Reviewing a minibinder against a Planctobacterium marinum adhesin domain

The site on the adhesin domain-containing protein of Planctobacterium marinum posed a problem of fit. Its strands and loops are rich in valine and glycine, so a binder had to cover short nonpolar side chains and bare backbone while also accommodating nearby aspartates and glutamates. All structures and binding effects described here were computed, and would need to be confirmed by experiment.

Target sequence: MKTKIALAIAATLFTSASFAKDRVNLSESIDLSENAQVHFEVAVGSIQIETYDGDTIKLDIEVKESDNDWFSSADLDDVELKVRGDADDISLEIDVEDVVQTWIVKLPKTANIEIDLGVGEVEIEDFERSASIDVGVGEVDIELASDNYREIELESGVGGADLDGFKGADRERNIVNESIEWRGTGEYEIEIDVGVGDIDVRD

Starting binder sequence: SSVMEELFELIDEFWEIVEKFKKGDRKENREEYEEELDDFLDKFEKFVKKNPGSPLVKFIEKPMKRAAGRLRAAIEQ

Backbone model:
Amino acid sequence: MKTKIALAIAATLFTSASFAKDRVNLSESIDLSENAQVHFEVAVGSIQIETYDGDTIKLDIEVKESDNDWFSSADLDDVELKVRGDADDISLEIDVEDVVQTWIVKLPKTANIEIDLGVGEVEIEDFERSASIDVGVGEVDIELASDNYREIELESGVGGADLDGFKGADRERNIVNESIEWRGTGEYEIEIDVGVGDIDVRD
Amino acid sequence: SSVMEELFELIDEFWEIVEKFKKGDRKENREEYEEELDDFLDKFEKFVKKNPGSPLVKFIEKPMKRAAGRLRAAIEQ
């Protein structure tokens, strides 16, 4: 008779940990049309996007309080993913105050995106469509899988901007801000604005 | 008011300094911008000390200090 007491305690601890609510994990899968526009709205946190060959957006989101339960102003019982729009034009948001949100996203390669982030970081890999990204305070890091662009615009109010792998970019560097504009012959557009922070885009 | 709301108010204050600096006479108003940035930094450091161990403060502190340092360098040139 081995450690029945230890296994029972371990099982109880896992069950008790499931009831300890300092975070909520959400998983969602939503069908998208080809060339869908997807809008992400995140007050504080990080957004990590990888593209893949598929037709559903796959979301794994951790919503986490920044305080203890008895000091928390956040209500994790009300955490839900708000999905607005349809398969052509969809908006995604978790509208809860005083939480940190970690979004891990698998996005169809055919989707266009819009990101509004108050404070935090955006990381995107293997992206090949149009993007419009606004971050109040934070960083944007994008690895592009294509040079099929007619325009790439990067602007940081206080901070830096870097565009690597696109020859002939026009760079303007002022005392506090930096902007980059590149024009090509392709089909898509990228526009990134960061109030305070850095922008890194590369091919 | 929550920790995050206090941080946004500080970020807004920082933005106001940057906007004034961009739009104003930088030579004429240099001392004013330096004083406003000093005031922002005092408030930001108090916010940081008031909230020790905050995961939000942990994420924000370095980036905000770096941005403030770059803005100071620009004002003083």

The 77-residue binder met the target mainly through its first and third helices. Along helix 1, Met4 lay against target Val44, Phe8 against Val119 and Ile11 against Val137. Further on, binder Phe14, Trp15 and Val18 covered the region around target Val158 and Val196, and Phe21 reached target Ile175. From helix 3, Pro55, Ile60 and Ala74 met target Ser66, Val119 and Ile175, respectively. Near the binder's N terminus, Ser2 formed a hydrogen bond with target Asp98, while Glu5 sat close to the like charge of target Glu97.

The predicted effect of S2K and A67M together on binding was negative. Binder Ser2, in the opening loop, had bonded to target Asp98, and Ala67 in helix 3 had only grazed target Val158 and Val196. The mutant could not be placed reliably on the target, so there was no evidence that lysine paired with the aspartate. Neither mutation could be singled out, and both were dropped.

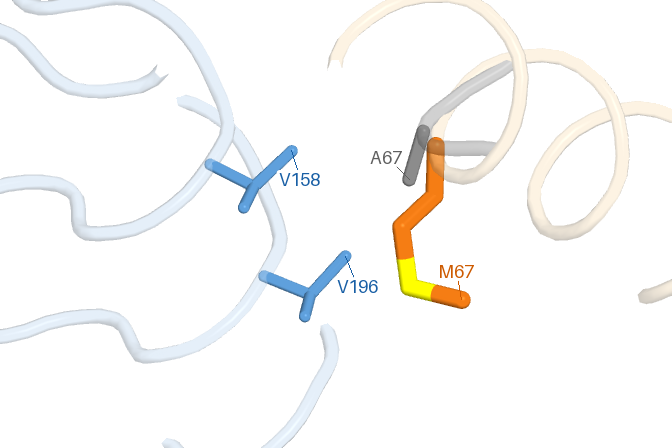
A67M laid onto the earlier pose near target Val158 and Val196, with the old side chain gray, the new one orange and target residues blue. Dashes in these pictures mark polar contacts in a single prediction; the text follows the consensus of the predictions, so the two can differ.

The binder carrying A67F was predicted to underperform the running best, still the starting design. Where alanine had brushed target Val158 and Val196, phenylalanine left the model without a dependable binding arrangement. There may have been too little room for a ring, and alanine stayed.

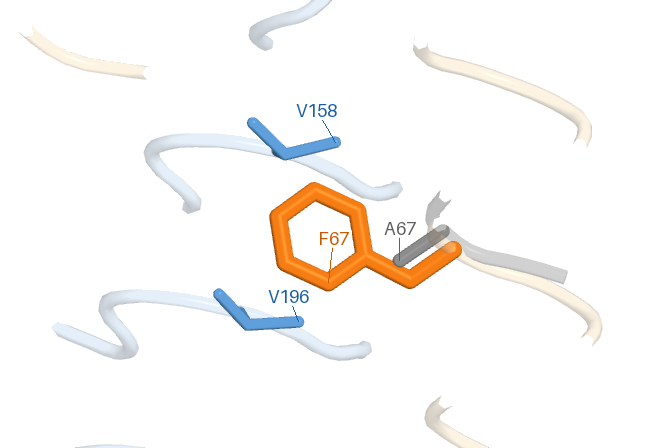
A67F beside target Val158 and Val196.

With P55R and A74L, the modelled hold of the binder on the target loosened. At opposite ends of helix 3, Pro55 had rested on target Ser66 and Ala74 on target Ile175. Both replacements were larger and might have crowded these contacts, but no trustworthy pose emerged to show it. Neither was kept.

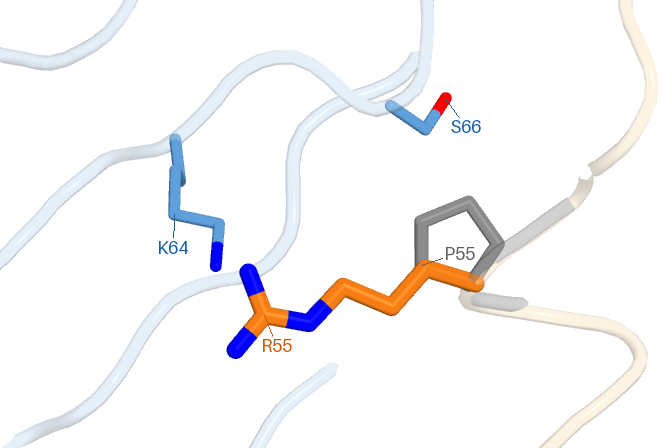
P55R laid onto the earlier pose, near target Lys64 and Ser66.

M4Q: a better binder, by prediction. Met4 in helix 1 had leaned on target Val44. Glutamine kept that contact and also lay against target Asp98, hydrogen bonding to it through the binder's backbone and bonding to the aspartate's backbone as well. The pose shifted, bringing binder Pro55, Leu56 and Phe59 against target Val100, Val44 and Gly45, respectively. A short hydrocarbon stem with a polar tip plausibly suited this boundary between valine and acid. The mutant became the running best.

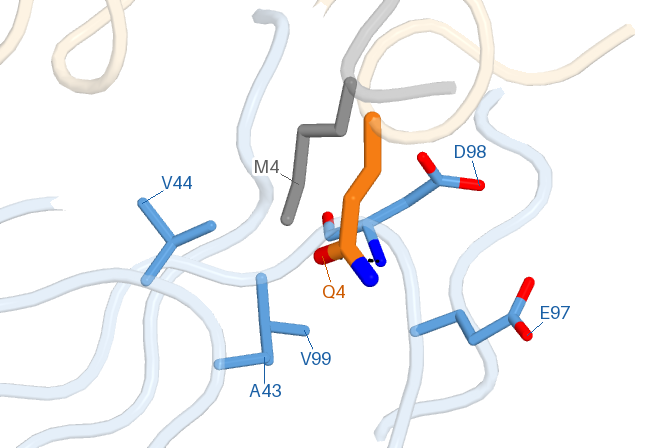
M4Q among target Ala43, Val44, Glu97, Asp98 and Val99.

The computed effect of V3Y and L71G on binding was strongly negative. The backbone of binder Val3, in helix 1, had bonded to target Asp98, while Leu71 in helix 3 had scarcely reached target Val176. The mutant had no convincing placement. Tyrosine might have crowded the N-terminal contacts, or glycine might have destabilized its helix, and both were discarded.

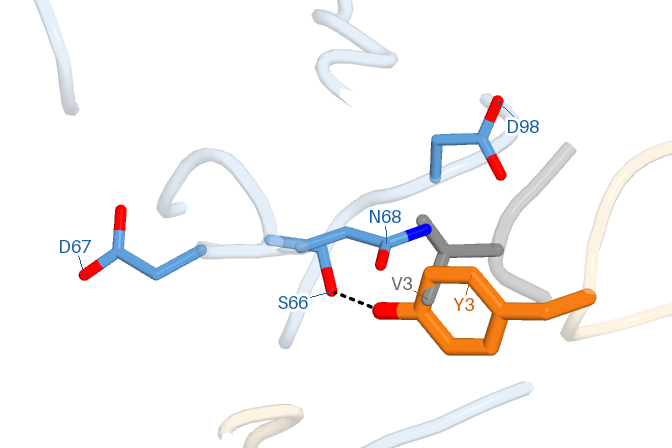
V3Y near target Ser66, Asp67, Asn68 and Asp98.

The binder carrying A67G fell far short of the running best in predicted binding. Its Ala67 now rested against target Val158, and without that methyl group no reliable complex was obtained. Lost packing or a more flexible helix 3 could have been responsible in this sequence background. The M4Q design remained the running best.

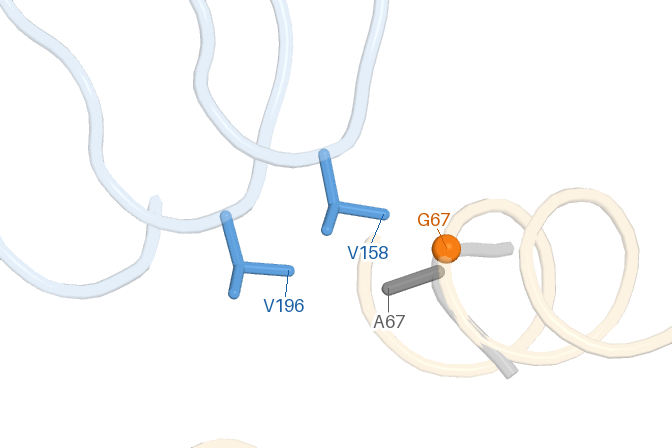
A67G beside target Val158 and Val196.

With F59R, the binder's predicted hold loosened sharply. Phe59 in helix 3 had spread over target Gly45, Ser46, Val100, Gly120 and Glu121. Although the glutamate offered an opposite charge, the arginine mutant found no dependable pose and was set aside. Burying a charged group against glycine and valine probably cost more than an ion pair could repay.

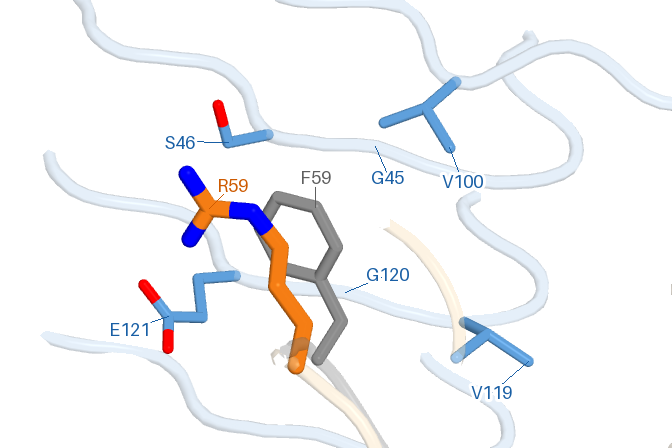
F59R laid onto the earlier pose, near target Gly45, Ser46, Val100, Gly120 and Glu121.

F59L: a much better binder in the model. Leucine retained the contacts with target Gly45, Gly120 and Glu121 and gave up Ser46 and Val100. Elsewhere, binder Phe8 gained target Val44, although Ile60 lost target Val137 and Glu5 again approached target Glu97. The smaller nonpolar side chain may have let the helices settle more comfortably on the glycine-bearing strands. F59L joined M4Q in the running best.

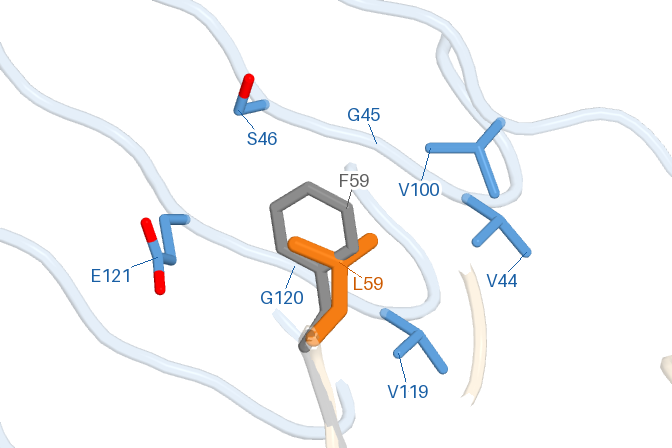
F59L among target Gly45, Ser46, Val100, Gly120 and Glu121.

The expected effect of K62R on binding was neutral. Neither lysine nor arginine at this helix 3 position made a lasting contact with the target, and the exchange preserved the positive charge, which probably explained the lack of response. Lys62 was retained.

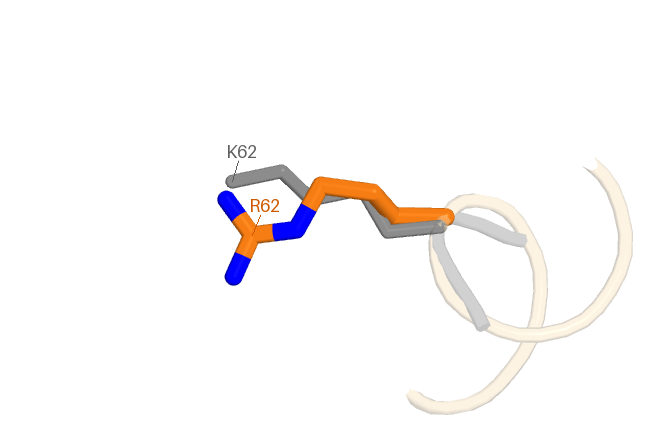
K62R, with no target residue close enough to be drawn.

The binder carrying S2T and A67G was predicted to outperform the running best. Thr2 preserved the hydrogen bond to target Asp98 and added packing against it, as its extra methyl group might allow. Binder Gly67 only skimmed target Val158 and Val196, while Pro63 gained a contact with target Val137. A67G alone had fared very badly before F59L was present, so either Thr2 or Leu59 may have changed its consequences. S2T was never tried alone, and the gain belonged to the pair. Both were carried forward.

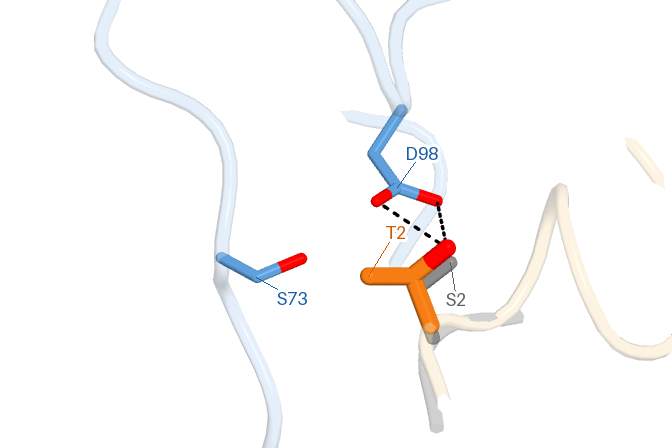
S2T near target Ser73 and Asp98.

With R26E and L71P, the computed hold on the target became far looser. Arg26, in a binder loop, had lain against target Ile175, and Leu71 had lightly touched target Val176. No credible pose remained. Proline tends to break a helix, and the charge reversal added an acid facing an acidic target, so either could have contributed. Both were rejected.

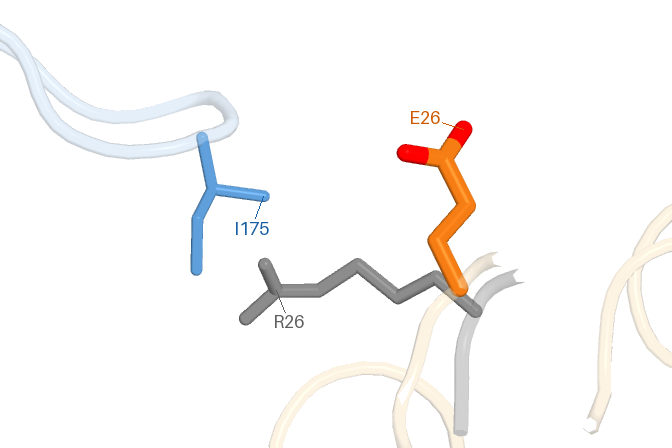
R26E laid onto the earlier pose, beside target Ile175.

L59H: a far worse binder, as modelled. Binder Leu59 had sat over target Gly45, whereas the histidine mutant could not be positioned with confidence. Taken with phenylalanine and arginine, this suggested that the spot favored a moderately sized aliphatic group and tolerated polar ones poorly. Leucine stayed.

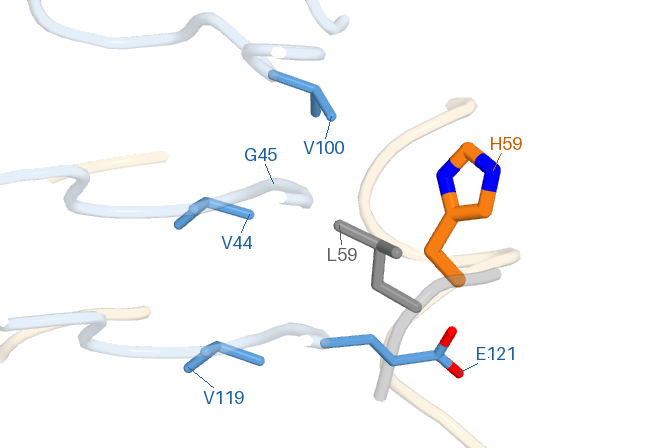
L59H among target Val44, Gly45, Val100, Val119 and Glu121.

The predicted effect of E45D and A74G on binding was neutral. Binder position 45, in helix 2, had no persistent target contact with either acid, and position 74 in helix 3 just brushed target Ile175 and Val176 both before and after. Binder Phe21 gained target Val176 and Leu59 gained target Val119, while Pro63 lost target Gly138. These changes may have offset one another, and neither mutation was adopted.

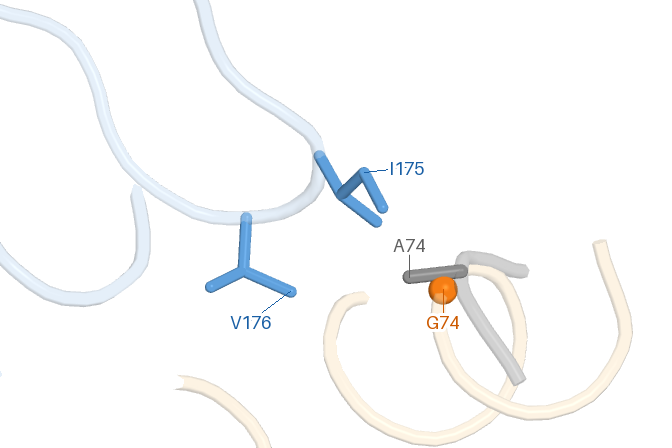
A74G beside target Ile175 and Val176.

The binder carrying F8Y roughly matched the running best in computed binding. Phe8 in helix 1 had pressed against target Val44 and Val119, whereas tyrosine made only glancing contact with these and Ala43. Binder Gln4 also lost its packing against target Asp98. The thinner contacts did not explain the unchanged outcome, though keeping an aromatic ring may have sufficed. Phe8 remained.

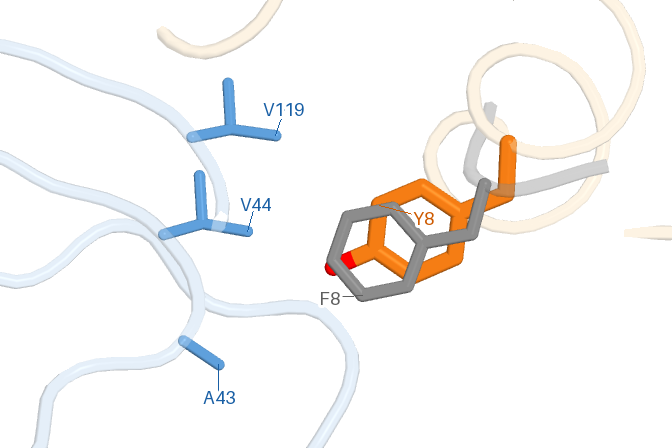
F8Y near target Ala43, Val44 and Val119.

With L56N, the modelled hold weakened greatly. Leu56, early in helix 3, had covered target Val44 and Ser66. In the mutant the pose shifted, and asparagine instead met target Ile175 at the other end of the site. A short polar amide was probably a poor substitute for leucine against valine, and the mutation was dropped.

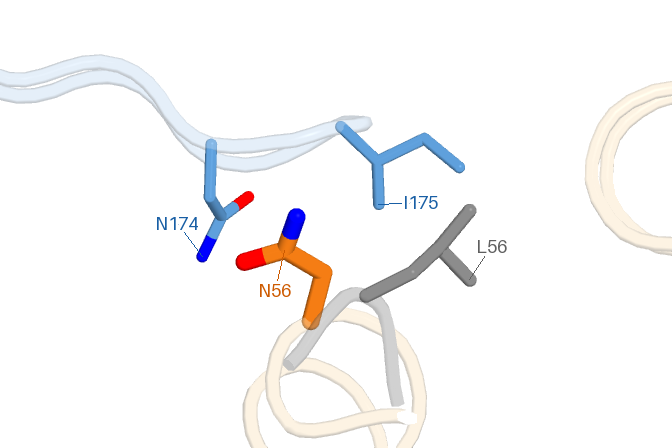
L56N near target Asn174 and Ile175, with the old binder laid onto the new pose.

F14W: a far worse binder, by prediction. Phe14 in helix 1 had bridged target Val158 and Val196, but tryptophan kept only Val158. Binder Pro55 also lost target Ser66, some distance away. The larger ring may have fitted the valine pair badly and disturbed the seating of the whole binder. Phe14 was retained.

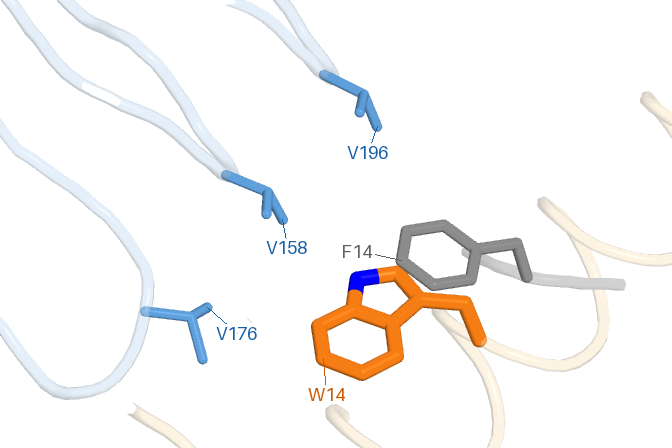
F14W beside target Val158, Val176 and Val196.

The computed effect of L71N on binding was strongly negative. Binder Leu71 had made only marginal contact with target Val176, too little to explain why the mutant lacked a reliable pose. Leucine may instead have supported the binder's own fold, since asparagine, like the glycine and proline tried in pairs, is both less hydrophobic and less suited to a helix. Leucine was kept.

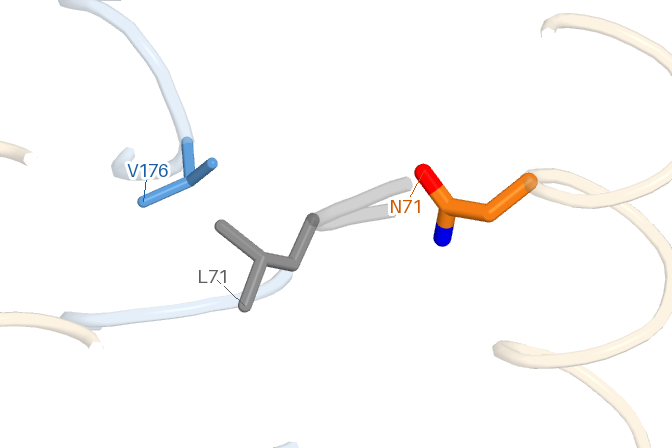
L71N laid onto the earlier pose, near target Val176.

The binder carrying F8D was predicted to underperform the running best by a wide margin. Its Phe8 had covered target Val44 and Val119, while aspartate made no stable contact and the binder adopted a different pose. Given that tyrosine was tolerated, the likely causes were loss of the ring and the arrival of a charge at a nonpolar patch. The mutation was not kept.

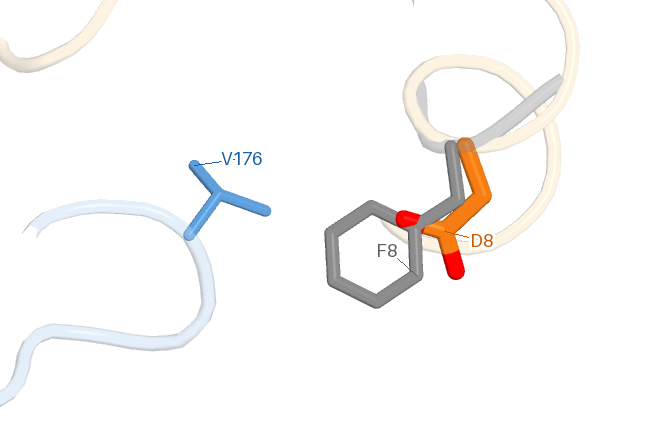
F8D near target Val176, with the old binder laid onto the new pose.

The best design overall carried S2T, M4Q, F59L and A67G. It was predicted to bind far better than the starting design, and its interface was modelled with confidence.

Final binder sequence: STVQEELFELIDEFWEIVEKFKKGDRKENREEYEEELDDFLDKFEKFVKKNPGSPLVKLIEKPMKRGAGRLRAAIEQ

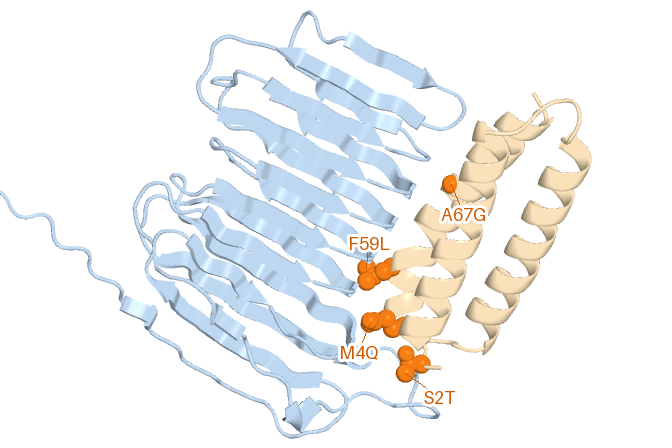
The whole final complex, with the target pale blue, the binder pale orange and the side chains that differ from the start as orange spheres.

Overall, the predictions favored closely sized nonpolar side chains over the target's valines and glycines. On helix 1, that meant an aromatic ring at position 8 against target Val44 and Val119, and phenylalanine at 14 across target Val158 and Val196. On helix 3, it meant leucine at 56 against target Val44 and at 59 over target Gly45, with Leu71 preserved despite its slight contact. At the acidic edge, they favored neutral hydrogen bonding partners for target Asp98: glutamine at binder position 4, and threonine at 2 in combination with Gly67. The final model also placed binder Ile11, Pro63 and Met64 on target Val137, Trp15 and Val18 on target Val158, and Phe21 on target Ile175, with a salt bridge from binder Arg66 to target Asp198, although none of these positions was varied.

The predictions disfavored the polar or charged replacements tried at binder positions 56, 59 and 71, aspartate at 8, tryptophan at 14 and added bulk at 67. Glycine at 67 was favored only alongside Thr2 and Leu59, and should not be assumed to transfer to another binder without them.